Reading a Proline-and-Tryptophan Surface: Variants of a Minibinder for Allophanate Hydrolase

The target is allophanate hydrolase from bacteria, an enzyme that helps break down urea-derived allophanate; the sequence shown may be just one of its domains. The binder is an 89-residue minibinder made mostly of helices.

Target sequence: MVCGAHLAGQPLNWQLTERGATLKAKTTTAPNYRMYALAGGPPLRPGLILDKDNGDTIDVEVWSVPTQHFGSFVAGIPAPLGIGKITLADGSQVAGFICEPYGIEDAQDITHLKGWRAYLASLK

Starting binder sequence: GPPLSLPAAGERIFSEAFVANWRELNRQAEEDPDSVQGRQFFAILGAALLERMREYRVPPAIQEEVRRIVETSKDFEEVYARAMALLNA

This is the structural model for those sequences.
């Protein structure tokens, strides 16, 4: 599960396709996540955090990564991002990008835009 | 084994997936140059290329030349052609 720079048509999508990954679904998270625009870049990256009380659905893509290439993909993920369990709208769980709490301390909450592509469009 | 030659490193850096990705991003930047990704196109491309060149241990002098190529090229195709010419020299 990816929600930012690895989405189809985004700057880091080649890291998935170079590993033979395939798009399985365009969907949303369950309605208990918040999304932040993290400091740093380029490229800009979001941080996703579970929030059971004040969460919303976030637009995401689910990609199948060949098992032999998954470890190298994960090793390339920079702090404060990592891989955790994400609950999708249908209740299933997948490995997906999460953000450590310290990573959002100086980040803008962009949950109301419900997705990374909407956020990038808002920055015109 | 021995380190990759510069031409072999070039083939690894400019993989089919990498080239396809950056051709599409270039097309998007030309369609909407005022978008964030349009305005930052060369900065994002330059950062990605330099990171890949470090991963494949391309000499720093060549990395610096590629940085100049990104800064002085008009689009991705010019970056790609000039960078590959440099790596194949």
């Amino acid at each position: 599960m990816v929600c930012g720079a690895h989405l189809a048509g985004q700057p880091l999508n080649w890291q998935l396709t170079e590993r033979g990954a395939t798009l399985k679904a365009k969907t949303t998270t369950a309605p208990n996540y918040r999304m932040y625009a993290l400091a740093g870049g380029p490229p800009l990256r979001p941080g996703l955090i579970l929030d059971k009380d004040n969460g919303d659905t976030i637009d995401v893509e689910v990609w199948s990564v060949p098992t032999q290439h998954f470890g190298s993909f994960v090793a390339g993920i920079p702090a404060p991002l990592g891989i955790g369990k994400i609950t999708l709208a249908d209740g299933s769980q997948v490995a997906g990008f999460i953000c450590e709490p310290y990573g959002i301390e100086d980040a803008q909450d962009i949950t109301h835009l419900k997705g990374w592509r909407a956020y990038l469009a808002s920055l015109k | 084994g021995p380190p990759l030659s510069l031409p072999a490193a070039g083939e690894r850096i400019f993989s089919e997936a990498f080239v396809a990705n950056w051709r599409e991003l270039n097309r998007q930047a030309e369609e909407d140059p005022d978008s964030v990704q349009g305005r930052q196109f060369f900065a994002i491309l330059g950062a990605a290329l330099l990171e890949r060149m470090r991963e494949y241990r391309v000499p720093p002098a060549i990395q610096e030349e590629v940085r100049r190529i990104v800064e002085t090229s008009k689009d991705f195709e010019e970056v790609y052609a000039r960078a590959m010419a440099l790596l194949n020299a």

The site on the target combines several kinds of chemistry. A loop, G9 to L12, leads into a helix carrying N13, W14, T17 and E18. Beside it lie L120 and L123 from another helix, the loop residue P42, and K124 near the chain's end. A binder therefore meets proline, a large aromatic ring, greasy leucines, one acidic residue and one basic one.

The starting binder meets this surface mainly through its helices 2 and 3. On helix 2, A17 rests on the target's T17 and E18, F18 on W14, and L25 on Q10 and P11, while N21 hydrogen-bonds to the backbone of P11. On helix 3, R52 forms a salt bridge with the target's E18. In the loops, S15 hydrogen-bonds to that same E18, and D32 pairs with K124.

Nothing here was measured: the structures and the verdicts on binding all come from computation. Each variant was compared with the current lead, the best design up to that point, which at first was the starting binder. Try guessing each result before reading on.

1. The first variant combined N21R on helix 2 with I44Y on helix 3. N21 held the backbone of the target's P11 and lay against W14; I44 sat against P11, P42 and P43. This variant is expected to be a far weaker binder, so the lead stayed. The model settled on no reliable placement for either new residue. Both are much larger than what they replaced, which may have been hard to fit, though the pair cannot be separated.

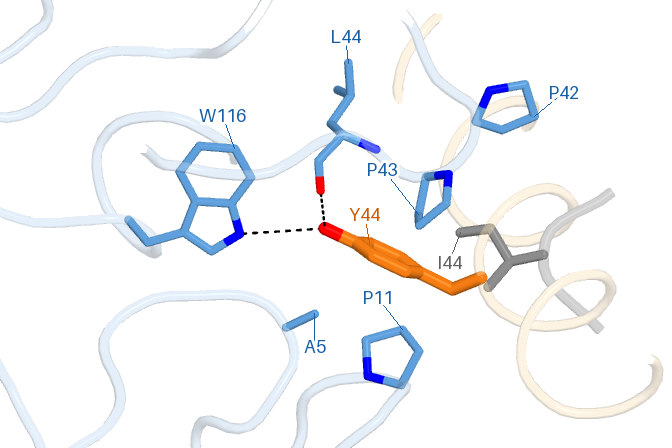
I44Y with the old side chain in gray, the new one in orange and the target's residues, including P11, P42 and P43, in blue. Here and below, any dashes link polar atoms that lie close in one sampled model; some don't hold up in repeat predictions, and the text doesn't count them.

2. Next came A17Q and R52A. The small A17 sat on the target's T17 and E18, and R52 lay against W14 while pairing with E18. The result is expected to be a weaker binder, and the lead was kept. No dependable pose emerged. Alanine has no charge to offer the target's acidic E18, a likely part of the loss, but A17Q may have contributed too.

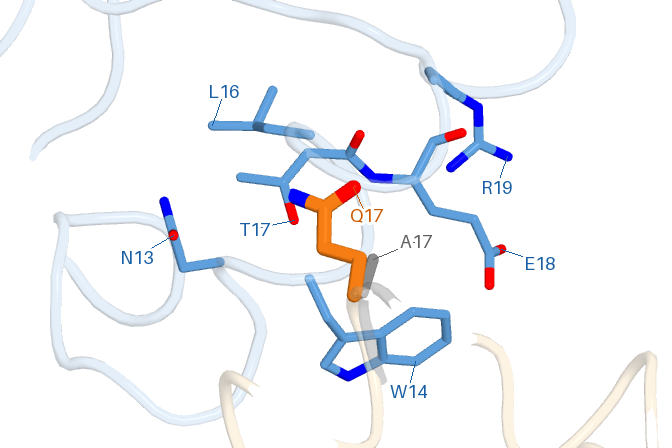
A17Q laid onto the earlier design's pose, with the target's W14, T17 and E18 among the residues drawn.

3. Three swaps followed: F18H, R39T and R52V. F18 packed against the target's W14, R39 only brushed L123 and K124, and R52 had its salt bridge with E18. Predicted binding was far weaker, and none of the swaps was carried forward. Again the modelled interface was unreliable. Valine cannot replace arginine's charge, and histidine is more polar than phenylalanine; either could have hurt.

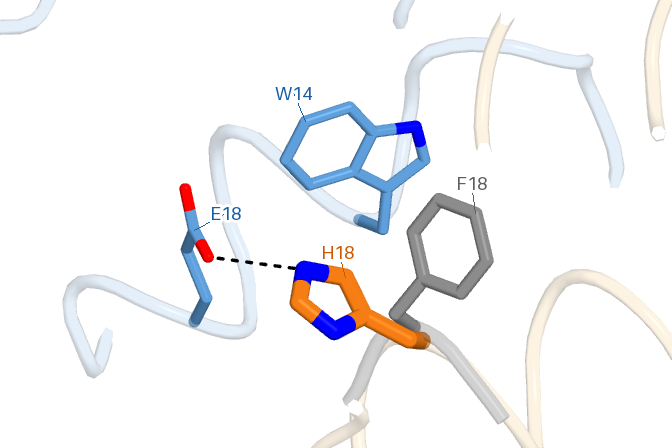
F18H beside the target's W14 and E18.

4. This variant joined R12Q, A17V and A43R. In the lead, R12 grazed the target's E18, A17 rested on T17 and E18, and A43 came close to P42 without a firm contact. It is expected to be a much weaker binder, leaving the lead in place. With no trustworthy pose, the contacts cannot say which swap mattered. One plausible factor is bulk, since valine and arginine are both larger than the alanines they replaced.

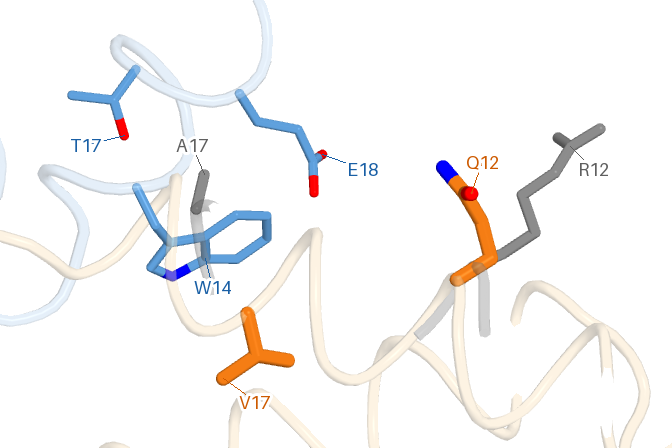
A17V and R12Q laid onto the earlier design's pose, with the target's W14, T17 and E18.

5. Here N21E was paired with Q37R. N21 still made its hydrogen bond to the backbone of the target's P11, while Q37 hydrogen-bonded to Q10 and packed on P11 and L120. The variant is expected to bind far less strongly, so both original residues remained. Neither new side chain was placed with confidence. Each swap put a charge where a neutral polar group had been, a probable but unproven cause.

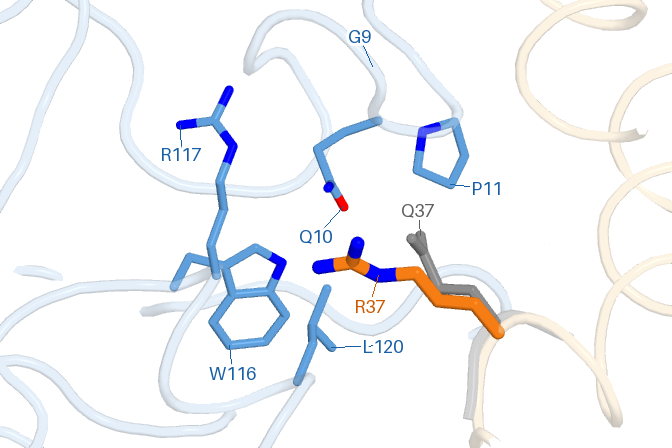
Q37R laid onto the earlier design's pose, with the target's Q10, P11 and L120 among the residues drawn.

6. A single, subtle swap came next: L25I, on helix 2, where leucine packed on the target's Q10 and P11. This variant is expected to be a stronger binder, and it became the current lead. I25 kept the same two partners, but the whole pose shifted. N21 now hydrogen-bonded to the backbone of the target's Q10 and N13, and packed on N13, in exchange for its bond to P11. V36 lost L123, and Q37 lost P11. The differently branched side chain may simply have let the helix settle better.

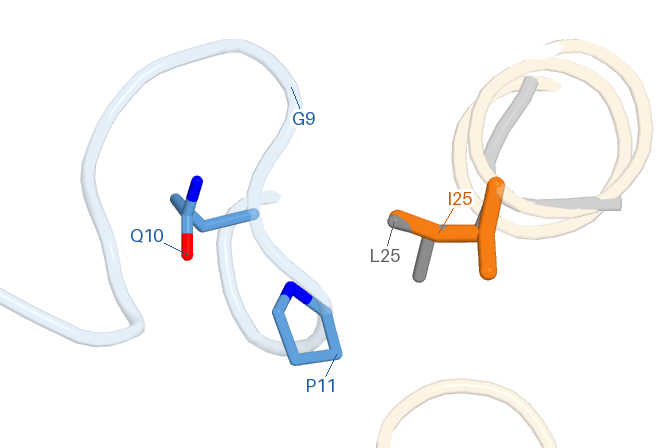
L25I beside the target's G9, Q10 and P11.

7. E30R reversed a charge near the end of helix 2, at a position with no steady target contact. It is predicted to bind less well, so E30 stayed. R30 found no steady partner either. Elsewhere V36 gained the target's L123, but Q37 lost L120 and F41 lost Q10 and P11. Those losses fit the weaker prediction, but the contacts do not show why a swap at this position would cause them.

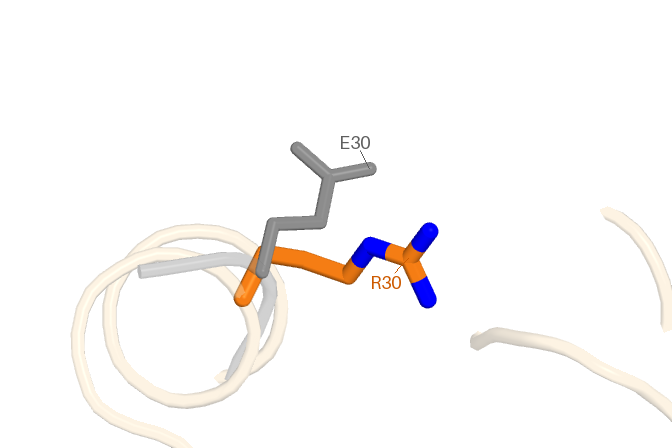
E30R, with no target residue close enough to be drawn.

8. W22Y, also on helix 2, replaced a tryptophan that made no steady contact with the target. The variant is expected to be about as good a binder as the lead, which was left unchanged. Y22 did reach the target, hydrogen-bonding to the backbone of P11, and V36 picked up L123. But N21 gave up N13, and Q37 gave up L120. Gains and losses may have roughly cancelled.

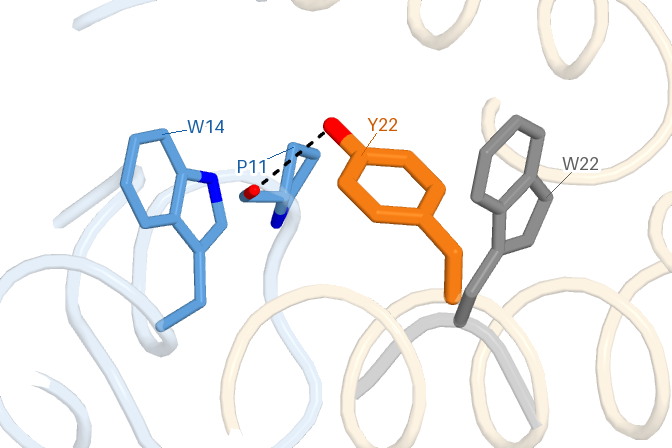
W22Y beside the target's P11 and W14.

9. F41L shrank an aromatic residue on helix 3 that packed on the target's Q10, P11 and L120. It is expected to be a weaker binder, and F41 was retained. L41 made no steady contact, N21 lost N13, and L45 lost P11, while W22 gained P11 and V36 gained L123. Leucine probably lacks the size and flat ring that let phenylalanine cover this patch.

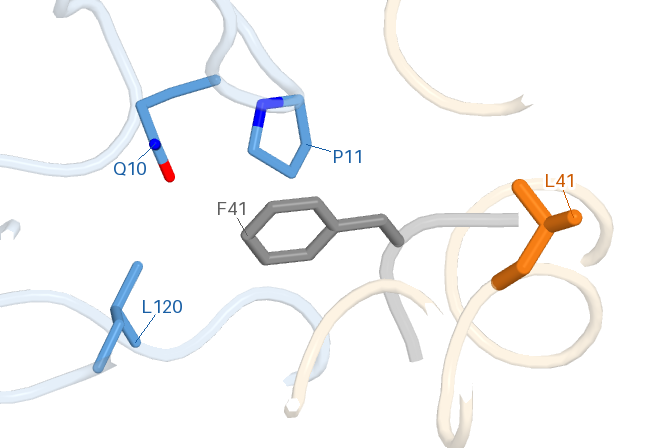
F41L beside the target's Q10, P11 and L120.

10. Another triple combined A17N, N21V and Q37F. A17 touched the target's T17 and E18, N21 bonded to the backbone of Q10, N13 and W14, and Q37 packed on L120. Predicted binding fell a long way, and the lead held. The model gave no dependable pose. Valine's side chain cannot form hydrogen bonds, so losing N21's network is a reasonable suspect, though not an isolated one.

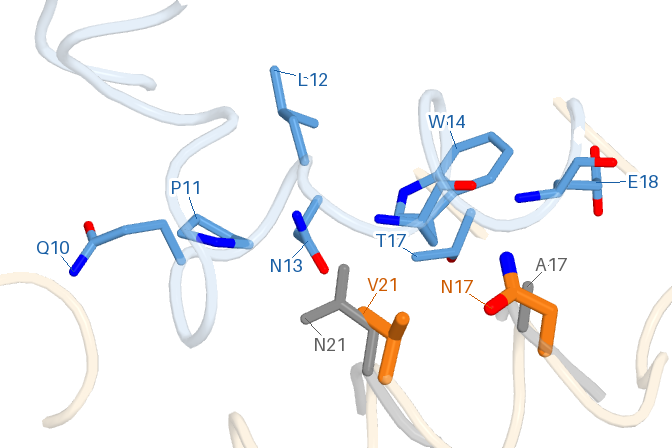
N21V and A17N laid onto the earlier design's pose, with the target's Q10, N13, W14, T17 and E18 among the residues drawn.

11. A17V returned, now with Q37F and F41Q. The old residues covered the target's T17 and E18, then L120, then Q10, P11 and L120. This variant too is expected to be a far weaker binder, so nothing changed in the lead. The interface could not be modelled reliably. Glutamine is a polar stand-in for the greasy ring of F41, which may have cost packing, but three swaps moved at once.

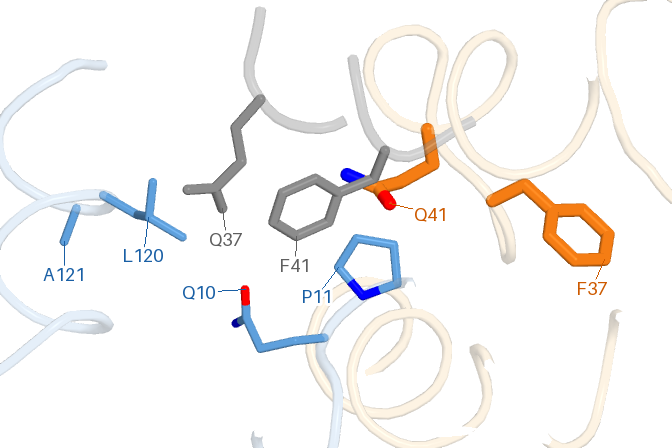
F41Q and Q37F laid onto the earlier design's pose, with the target's Q10, P11, L120 and A121.

12. N21W tested one position alone, the asparagine that hydrogen-bonded to the backbone of the target's Q10, N13 and W14. It is expected to be a far weaker binder, and N21 was kept. No reliable placement was found for W21. Tryptophan is much bulkier and less polar, so it probably could not fit and bond as asparagine did.

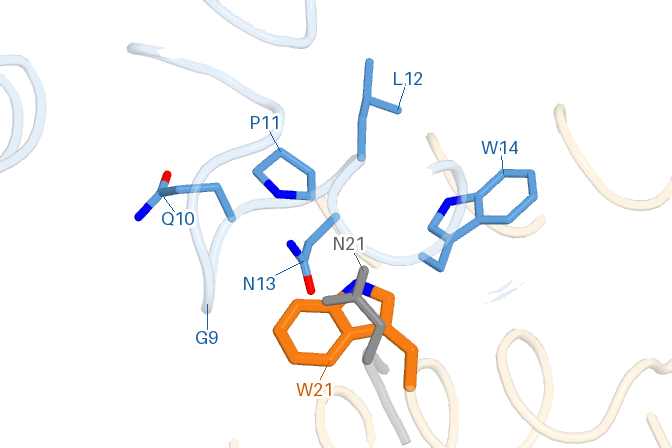
N21W with the target's Q10, P11, N13 and W14 among the residues drawn.

13. F18R, another lone swap, replaced the phenylalanine resting on the target's W14. Despite the acidic E18 nearby, the variant is expected to bind much more weakly, and the lead stood. R18 had no confident position. The likely loss is a greasy aromatic partner for W14, which a charged, flexible chain does not replace.

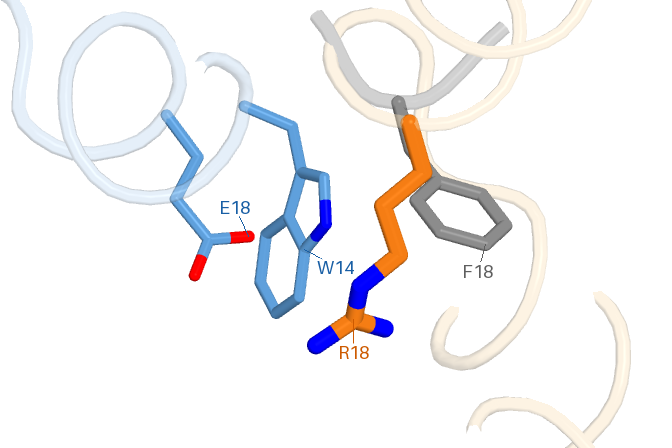
F18R beside the target's W14 and E18.

14. F18W, Q37L and F41Y all kept or added greasy character. F18 faced the target's W14, Q37 touched L120, and F41 covered Q10, P11 and L120. Even so, this is expected to be a far weaker binder, and the lead was unchanged. The pose was again unreliable. Tryptophan may be too large for F18's place, but the contacts cannot assign the blame.

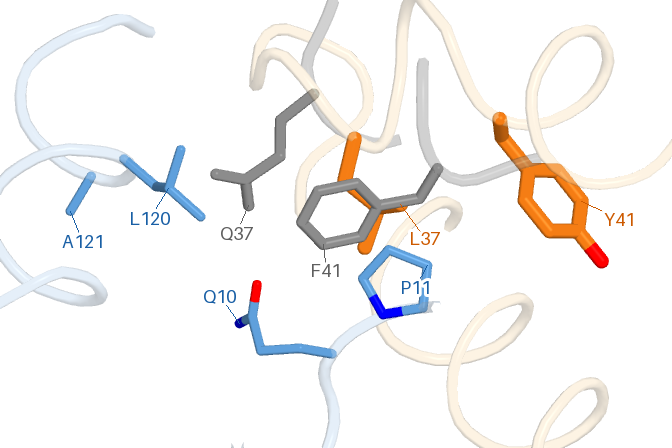
F41Y and Q37L laid onto the earlier design's pose, with the target's Q10, P11, L120 and A121.

15. I25L restored the original leucine, alongside L45E on helix 3. I25 packed on the target's Q10 and P11, and L45 on P11. The pair is expected to be a weaker binder, so I25 and L45 remained. L25 kept both partners and E45 hydrogen-bonded to W14, but N21 returned to the backbone of P11 and lost its hold on N13 and W14's backbone. That loss is a likely reason, whichever swap caused it.

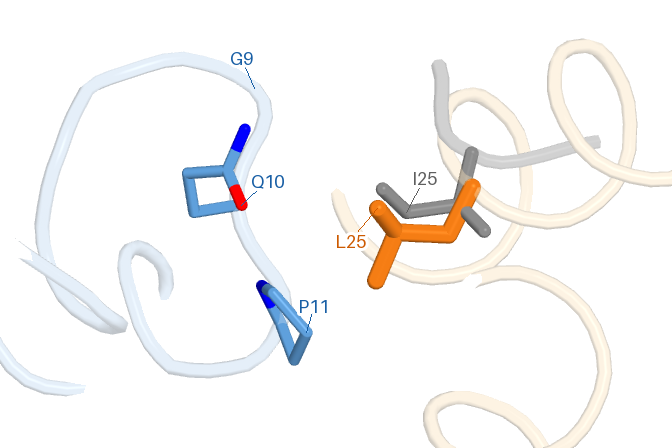
I25L beside the target's G9, Q10 and P11.

16. W22Y reappeared, joined by Q37F and A61G. W22 and A61, the latter on helix 4, made no steady target contact; Q37 packed on L120. The variant is expected to be a stronger binder and became the current lead. Y22 hydrogen-bonded to the backbone of P11 and packed on it, F37 covered Q10 and P11, and V36 gained L120 and L123. I25 and F41 each lost Q10, and Q28 lost a bond to G9. Added aromatic cover over P11 may have helped, although W22Y alone had made little difference.

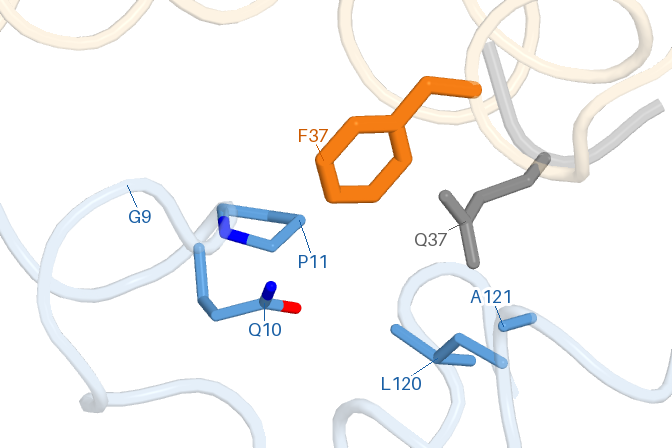
Q37F with the target's Q10, P11 and L120 among the residues drawn.

17. Q40H and E55T both fell on helix 3, at positions with no steady target contact. Together they are expected to make a stronger binder, and both were carried forward. Neither new residue touched the target, so the contacts do not explain the gain.

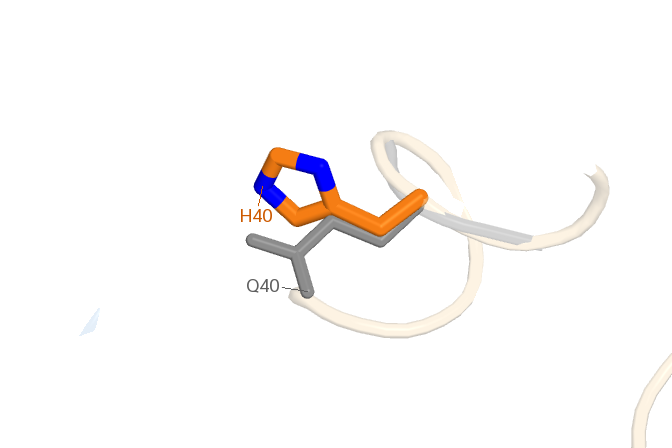
Q40H, with no target residue close enough to be drawn.

18. F37L and R52F changed two contact residues on helix 3: F37 packed on the target's Q10 and P11, while R52 lay on W14 and paired with E18. The variant is expected to be a far weaker binder, and the lead survived. No firm pose was found. Phenylalanine cannot supply the charge that met E18, a probable part of the loss, with F37L possibly adding to it.

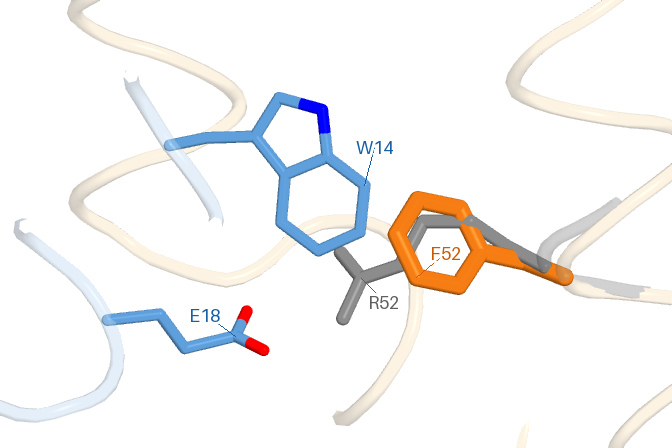
R52F laid onto the earlier design's pose, with the target's W14 and E18.

The overall best was therefore the variant from paragraph 17, carrying W22Y, L25I, Q37F, Q40H, E55T and A61G. It is expected to be a far stronger binder than the starting design.

Final binder sequence: GPPLSLPAAGERIFSEAFVANYREINRQAEEDPDSVFGRHFFAILGAALLERMRTYRVPPGIQEEVRRIVETSKDFEEVYARAMALLNA

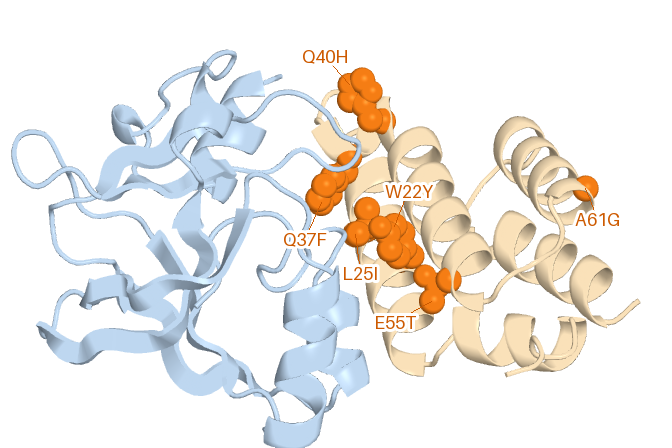
The whole final complex, with the target in pale blue, the binder in pale orange and the side chains that differ from the start as orange spheres.

What does this target want? The predictions favor a small polar side chain at binder position 21, where asparagine can bond to the backbone of the target's Q10, N13 and W14. Tryptophan failed there alone; arginine, glutamate and valine failed in company. Position 18 favors phenylalanine against W14: arginine failed alone, histidine and tryptophan only in combinations.

Around P11, the predictions favor greasy and aromatic cover: isoleucine at 25, phenylalanine at 41 and, more tentatively, tyrosine at 22 and phenylalanine at 37. F37 appeared in two failed combinations before a successful one, so its value may depend on its neighbors. I44 also packs on P11, but its one replacement was never tested alone.

For the target's E18, keep arginine at 52; alanine, valine and phenylalanine all accompanied losses, though never by themselves. Alanine at 17 looks best left small, with the same caution. S15 and D32, which meet E18 and K124, were never varied, so their importance is untested. Above all, avoid bulk or charge at position 21, and do not trade the ring at 18 for a charge. Finally, residues away from the interface can still matter, as E30R and the Q40H and E55T pair suggest, even when contacts cannot say why.